Target, a HicB-like antitoxin domain-containing protein from Chloroflexota: MGSVVAKRELVQRFEVVFEPDEDGGFHVYVPVLKGCHSWGATRAEARNQIREAIELWLETAREQGIPIPDRETVEVSSA

Starting binder, a nanobody numbered sequentially along its chain: QVQLVESGGGVVQTGDSLMLSCTVSGHTSSILIMGWFRQTPRKQREFVAAISKYDGDTIYGNSVKGRFTVSRDNAKNMVYLRMNSLKPEDTAVYFCAVGGGVFVGDELVATLAYWGQGTQVTVSS

Co-folded model of the target and the binder:
């Protein structure tokens, strides 16, 4: 961790959703980050593209002062 | 490659409405953002409107907000610009453009890599 402004140099994790595109490839998006979408011809390409989109989204949101929604995982039993 | 063809331009009178269409063909699956720009002689190209392919979010330039509506038909690979209450100041060549980008709050950050040849709109007094 740096001694000045703490940069997010640690790995962050975001859940992403992959949807097969009707015309081929994968549409991929980040539910918690409204407006963050991408596409790739393969799952691996789509993963790389959404990573870049997330980075751009976060940089833009930081400049605008837009907070990222707080998230956590809650276990539930199926009944 | 992606090809874009605009249509629907013409000569109209102040106060008229007009709808522009843009047919998008080729490798359309990678398109995330579809937009409209306009150009007058001796001026920089002006942003008019854009729409997100997947979630339909829109953004408008200040000079057209409330008068123009951008929409898309993903099944037909088309994007539209409905222009109401046209003014002489709307006279321009209108370009369709598509590419990648993200919407963040009220802002669009986009790289529009593919552009059409444009269609002329002329609004008479």
């Amino acid at each position: 961790m740096g001694s000045v402004v703490a940069k997010r140099e640690l790995v962050q994790r975001f859940e992403v959703v992959f949807e097969p595109d009707e015309d081929g490839g994968f549409h991929v998006y980040v539910p918690v980050l409204k407006g963050c979408h991408s596409w790739g011809a393969t799952r691996a390409e789509a993963r790389n593209q959404i990573r870049e989109a997330i980075e751009l989204w976060l940089e833009t949101a930081r400049e605008q002062g837009i907070p990222i929604p707080d998230r956590e995982t809650v276990e539930v039993s199926s009944a | 490659q992606v090809q874009l063809v605009e249509s629907g331009g013409g000569v109209v009178q102040t106060g008229d409405s007009l709808m522009l269409s843009c047919t998008v063909s080729g490798h359309t699956s990678s398109i995330l953002i579809m937009g409209w720009f306009r150009q007058t002689p001796r001026k920089q190209r002006e942003f008019v409107a854009a729409i997100s392919k997947y979630d339909g979010d829109t953004i408008y330039g200040n000079s057209v907000k409330g008068r123009f509506t951008v929409s898309r038909d993903n099944a037909k690979n088309m994007v539209y610009l409905r222009m109401n209450s046209l003014k002489p100041e709307d006279t321009a060549v209108y370009f369709c453009a598509v590419g990648g980008g993200v919407f963040v709050g009220d802002e669009l950050v986009a790289t529009l890599a593919y552009w059409g040849q444009g269609t002329q709109v002329t609004v008479s007094s």

The site on the target has a strand face, which includes D21, H27, H37, S38 and W39, and a helical face, which includes A53, L56, W57, T60, A61 and Q64. Loop residues such as D23, K34 and G35 border them. At the start, the binder's CDR1 lies against target S38 and W39, and its CDR2 meets target H27, H37 and K34. CDR3 covers the helical face and forms a backbone hydrogen bond with target G35. Every structure and outcome here is computed, not measured, and each effect comes from comparing predicted complexes.

Each trial makes one or more substitutions in the working design, the best binder so far, and is judged against it.

What happens when the binder takes L32->F in CDR1?

The design ranks worse. Leucine rests against target S38, whereas with phenylalanine the calculation finds no reliable placement for the binder. The rigid ring may be too bulky for this spot on the strand face, but there are no trustworthy new contacts to confirm that. L32 stays.

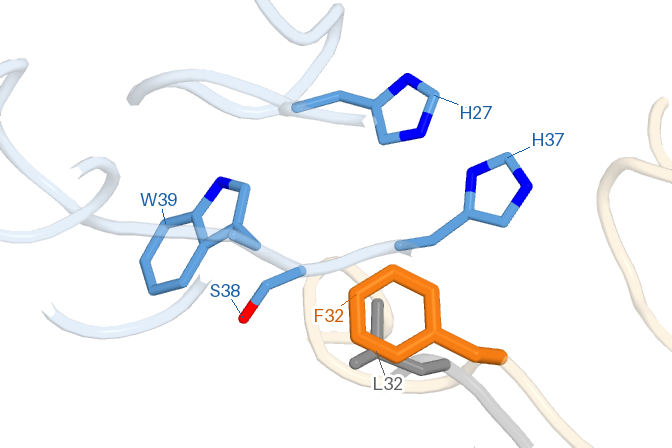
Binder L32->F near target H27, H37, S38 and W39, with the old side chain in gray, the new one in orange and target residues in blue. Each close-up shows one of several predicted models, with close polar atoms joined by dashes; only those that persist from model to model count as bonds in the text.

How does the design fare with S52->E in CDR2 together with E107->A in CDR3?

Predicted affinity rises. Binder S52 has no steady partner, while the longer glutamate reaches target H37. At position 107, alanine gives up the glutamate's hydrogen bond to target Q64 and makes no lasting contact. Elsewhere, binder S29 gains a hydrogen bond to the backbone of target D23, and binder K53 gains a salt bridge to target D21. A closer fit along the strand face could explain the improvement, though neither substitution can be credited alone. Both enter the working design.

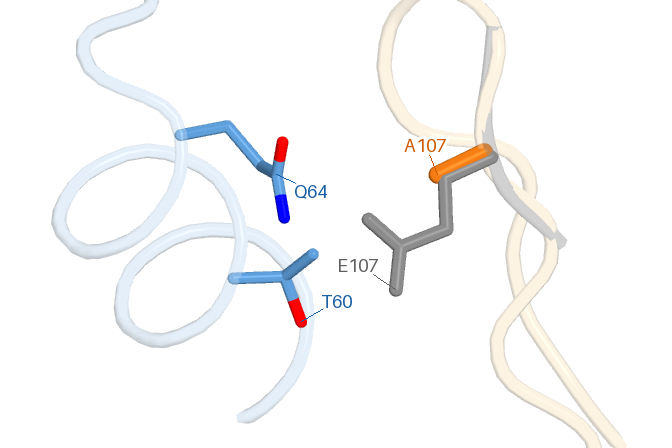
Binder E107->A beside target T60 and Q64.

What does Y54->I do in the binder's CDR2?

It ranks far worse. In the working design, Y54 hydrogen bonds to target D21 and lies against target H27 and H37. With isoleucine, no dependable complex emerges. This shorter, branched side chain has neither a flat ring to lay against the histidines nor a hydroxyl to offer the aspartate, and either loss could matter. The tyrosine is kept.

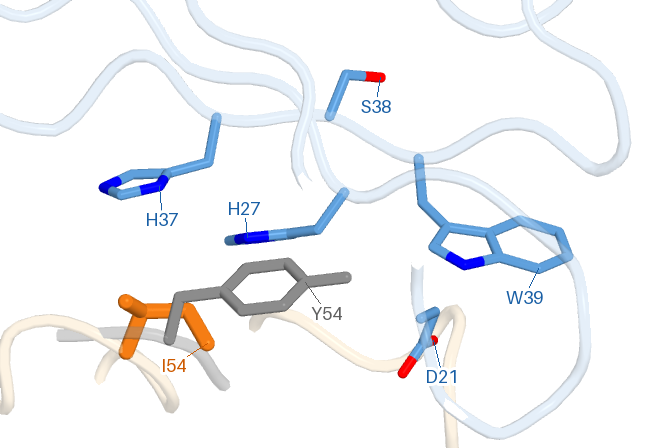
Binder Y54->I among target D21, H27, H37, S38 and W39.

And a polar side chain at the same position, Y54->N?

Predicted affinity falls sharply. Asparagine touches target H27 and hydrogen bonds to it, but the tyrosine's contacts with target D21 and H37 are gone. Binder S29 and K53 also lose their links to target D23 and D21. The new hydrogen bond seems a poor trade for a ring long enough to engage both histidines and the aspartate. The working design is unchanged.

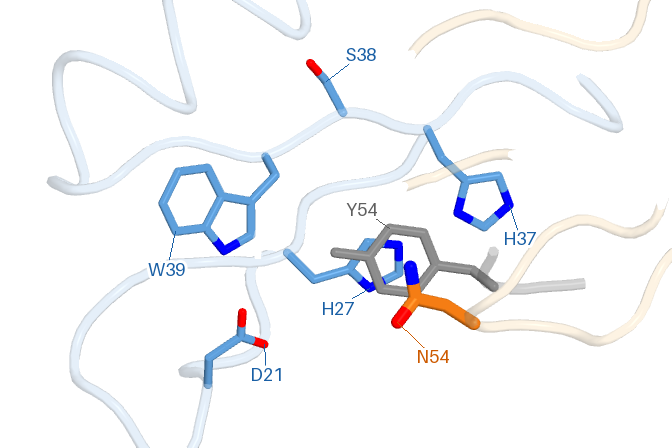
Binder Y54->N with target D21, H27, H37, S38 and W39.

How does a larger aromatic residue, Y54->W, compare?

The design is predicted to bind worse. Tryptophan preserves the contacts with target H27 and H37 but lacks the hydrogen bond to target D21, and binder S29 and K53 again let go of target D23 and D21. The setback is smaller than with isoleucine or asparagine, which suggests that an aromatic surface does part of the job and tyrosine's shape and hydroxyl do the rest. Y54 remains.

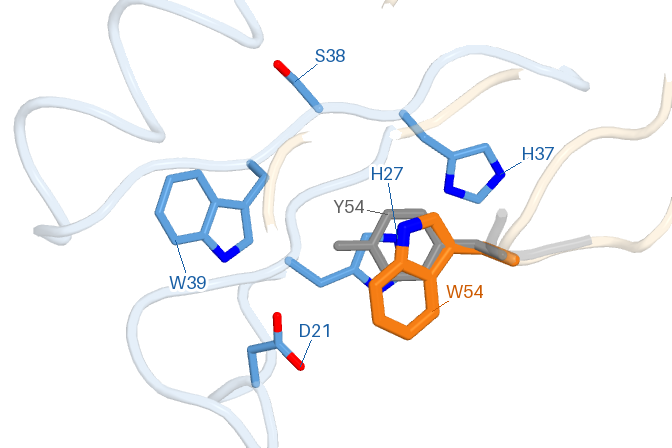
Binder Y54->W alongside target D21, H27, H37, S38 and W39.

What follows from S30->F in the binder's CDR1?

The ranking is about the same. Both serine and phenylalanine touch target W39. Two aromatic rings can stack favorably, but here the larger side chain finds no additional partner and brings no clear benefit. The position appears to tolerate bulk without needing it, and the working design keeps serine.

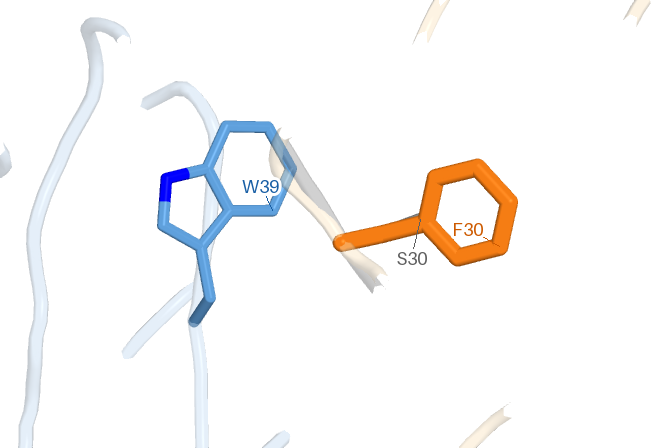
Binder S30->F next to target W39.

What if Y54->W is combined with F103->H in CDR3?

The modelled interface deteriorates. As before, W54 meets target H27 and H37 without bonding to target D21. Binder H103 retains the backbone-to-backbone hydrogen bond with target G35 but loses the one that the F103 backbone makes to target W57. Binder A107 now touches target Q64, while binder S29, E52 and K53 lose their contacts with target D23, H37 and D21, respectively. Since tryptophan alone already ranks worse, the decline cannot be pinned on the histidine. Neither substitution is adopted.

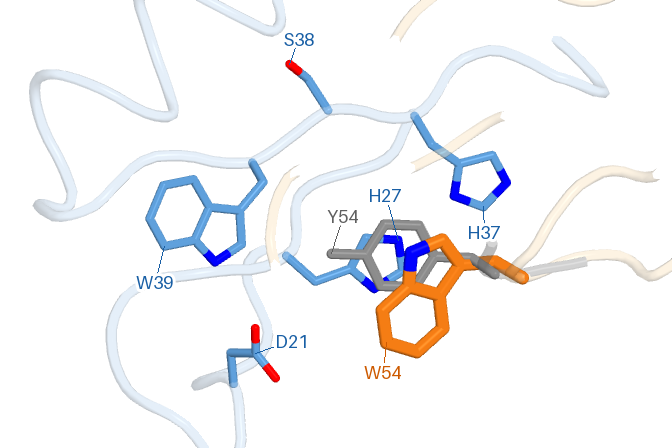
Binder Y54->W, one of the paired substitutions, with target D21, H27, H37, S38 and W39.

How does the binder respond to L32->E in CDR1 plus V104->T in CDR3?

The pair is strongly disfavored by the calculation. Beforehand, L32 touches target S38, and V104 nestles against target W57, T60 and A61. Afterward, the binder cannot be positioned with any confidence. Glutamate replaces a hydrocarbon side chain with a charged one, and threonine keeps valine's shape but swaps a methyl for a hydroxyl. Either could be costly to bury, and this trial cannot separate them. Both are discarded.

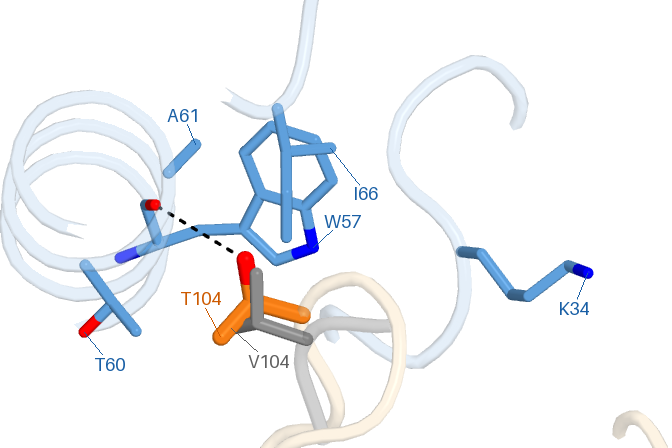
Binder V104->T near target K34, W57, T60, A61 and I66.

What is the effect of V104->S on its own?

Predicted affinity falls. Serine still touches target W57 and T60, but loses valine's nonpolar contact with target A61. It forms hydrogen bonds to the backbone of target W57 and A61, and the backbones of binder residues 104 and 106 bond to target Q64. The likely lesson is that this patch favors a snug hydrophobic group, and that added hydrogen bonds do little when they merely replace bonds to water. Valine is retained.

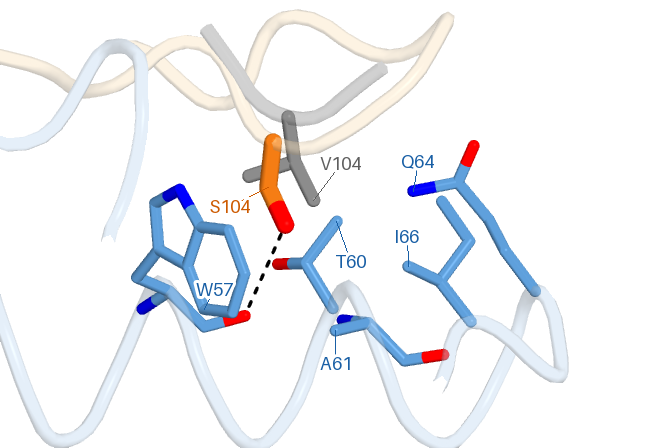
Binder V104->S against target W57, T60, A61, Q64 and I66.

Where does V104->N leave the design?

It ranks far worse. Asparagine touches target W57, T60 and A61, just as valine does, and adds a hydrogen bond to the backbone of W57. Next door, however, binder F103 loses its backbone hydrogen bonds to target G35 and W57. Accommodating the polar amide probably shifts this stretch of CDR3, so the cost spreads beyond the substituted residue. V104 stays in the working design.

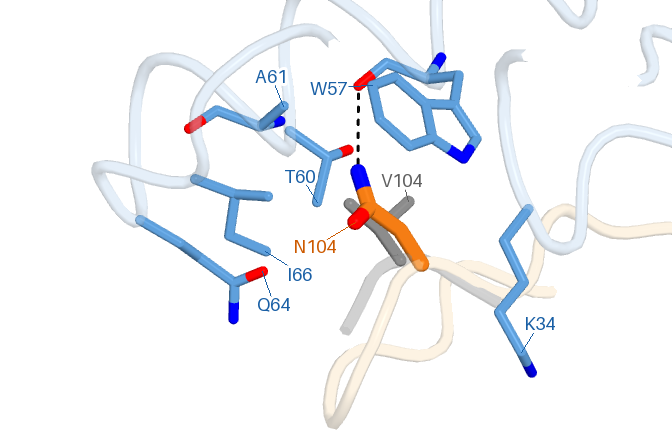
Binder V104->N with target K34, W57, T60, A61, Q64 and I66.

Back in CDR2, what comes of Y54->S?

The design is predicted to bind far worse. Tyrosine's contacts with target D21, H27 and H37 give way to a complex too uncertain to interpret. Serine has a hydroxyl too, but holds it close to the backbone, presumably out of reach of D21, and offers little surface to the histidines. The substitution is dropped.

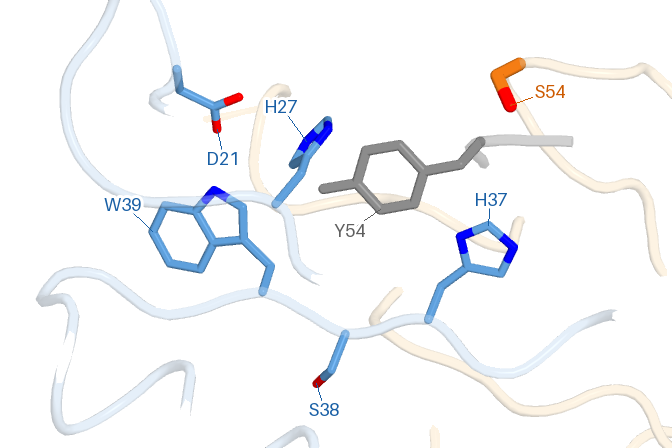
Binder Y54->S near target D21, H27, H37, S38 and W39.

What about the neighboring substitution, D55->L?

Predicted affinity is essentially unchanged. Aspartate touches and hydrogen bonds to target H37, whereas leucine settles against target H27 and Y29. The surroundings rearrange as well. Target H37 gains a contact with binder L32 and a hydrogen bond from the backbone of binder G101, while binder Y54 leaves H37 and lies closer against target D21. Binder S29 and K53 lose their links to target D23 and D21. Gains and losses appear to cancel, and D55 is kept.

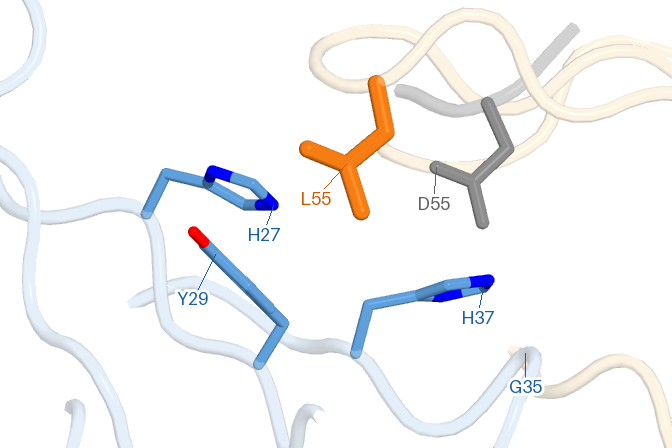
Binder D55->L among target H27, Y29, G35 and H37.

How does S29->R in the binder's CDR1 turn out?

The design ranks about level with the working design. Serine hydrogen bonds to the backbone of target D23 and touches target W39. Arginine lies against both residues but gives up the hydrogen bond, and despite its positive charge it forms no salt bridge with D23. Extra contact surface may simply offset the lost bond. Serine remains.

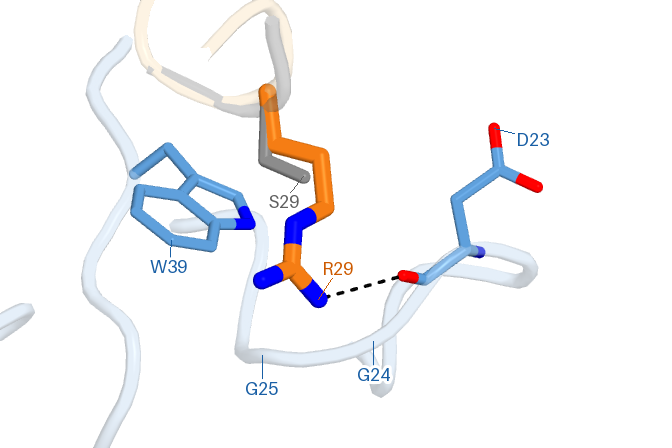
Binder S29->R beside target D23, G24, G25 and W39.

What does the calculation make of Y54->T?

The substitution is heavily disfavored. Where tyrosine engages target D21, H27 and H37, threonine yields no credible binding arrangement. Its extra methyl group does not rescue what serine lacks, consistent with a need for length and aromatic surface as well as a hydroxyl. The working design keeps Y54.

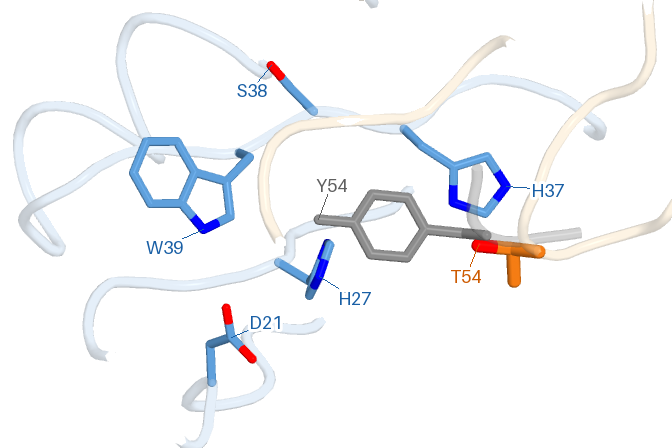
Binder Y54->T with target D21, H27, H37, S38 and W39.

In CDR3, what results from A107->I?

The modelled interface improves. Alanine has no steady contact with the target, while isoleucine reaches target Q64 on the helical face. The starting glutamate met this residue through a hydrogen bond, but glutamine also has a hydrocarbon stem that a nonpolar side chain can cover. That added contact plausibly explains the gain over alanine. I107 joins the working design.

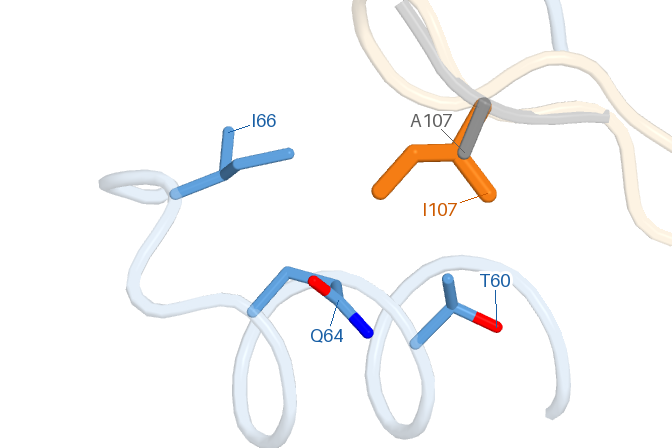
Binder A107->I near target T60, Q64 and I66.

With I107 in place, how does Y54->L perform?

Predicted affinity drops steeply. Leucine keeps contact with target H27 and H37 but cannot hydrogen bond to target D21, and binder S29 loses its bond to the backbone of target D23. Merely touching the histidines is apparently not enough. Tryptophan, which also touches both and misses D21, suffers less, again pointing to the value of a ring. Leucine is rejected.

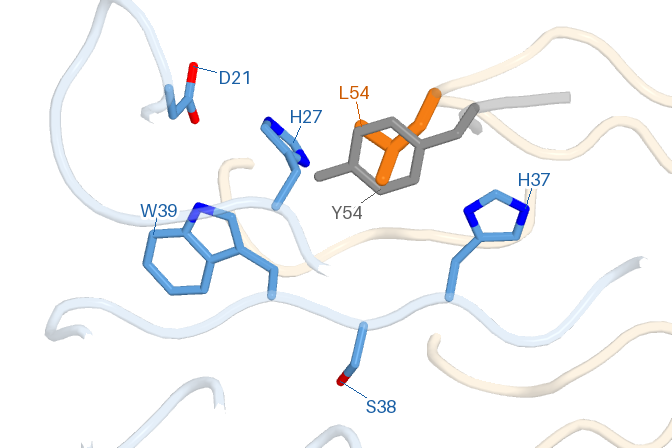
Binder Y54->L among target D21, H27, H37, S38 and W39.

What happens with L112->Y in the binder's CDR3?

The design is predicted to bind better. Neither leucine nor tyrosine makes a steady contact with the target here, so the contacts do not explain the result. Tyrosine might help support the shape of CDR3, but that is conjecture. Y112 is carried forward.

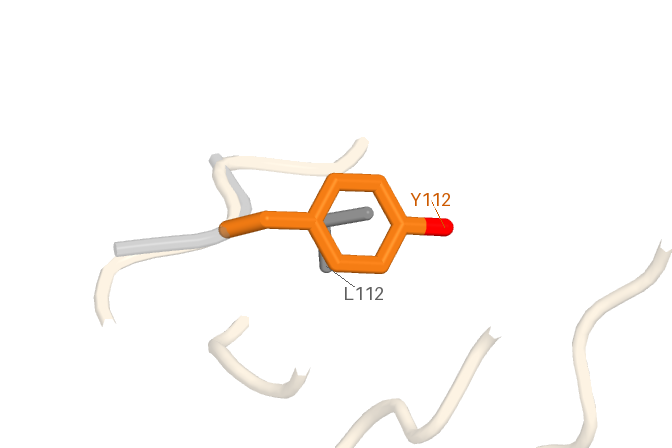
Binder L112->Y, with no target residue near enough to be drawn.

The best design overall carries S52->E, L112->Y and isoleucine at position 107, reached through E107->A and then A107->I. It ranks far better than the start, and its interface is predicted with confidence.

Its sequence is: QVQLVESGGGVVQTGDSLMLSCTVSGHTSSILIMGWFRQTPRKQREFVAAIEKYDGDTIYGNSVKGRFTVSRDNAKNMVYLRMNSLKPEDTAVYFCAVGGGVFVGDILVATYAYWGQGTQVTVSS

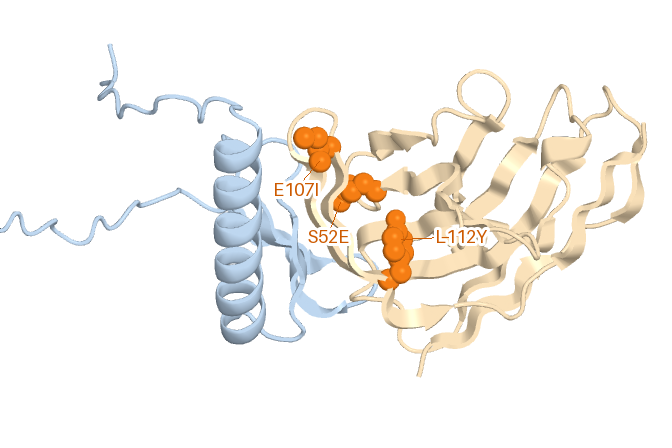
The whole final complex, with the target in pale blue, the binder in pale orange and the side chains that differ from the start as orange spheres.

The predictions favor a binder that holds both faces of this site. On the strand face, they favor tyrosine at binder position 54, with its ring against target H27 and H37 and its hydroxyl toward target D21. Every replacement tried ranks lower, tryptophan least severely. Around it in the final model, binder E52 and D55 meet target H37, binder K53 forms salt bridges with target D21 and D23, and binder D57 pairs with target K34. Leucine suits binder position 32, beside target S38, whereas binder positions 29, 30 and 55 each accept a quite different side chain with little change.

On the helical face, the predictions favor nonpolar side chains. Binder V102 and V109 cover target A53, L56, W57 and T60 between them, though neither is varied here. Valine at binder position 104 fits against target W57, T60 and A61, and isoleucine at 107 reaches target Q64, while the backbone of binder F103 ties the loop to target G35 and W57. Tyrosine is preferred to leucine at binder position 112, despite making no steady contact.

The calculation argues against small or aliphatic residues at binder position 54, phenylalanine at 32, and polar residues at 104, even when they bring new hydrogen bonds.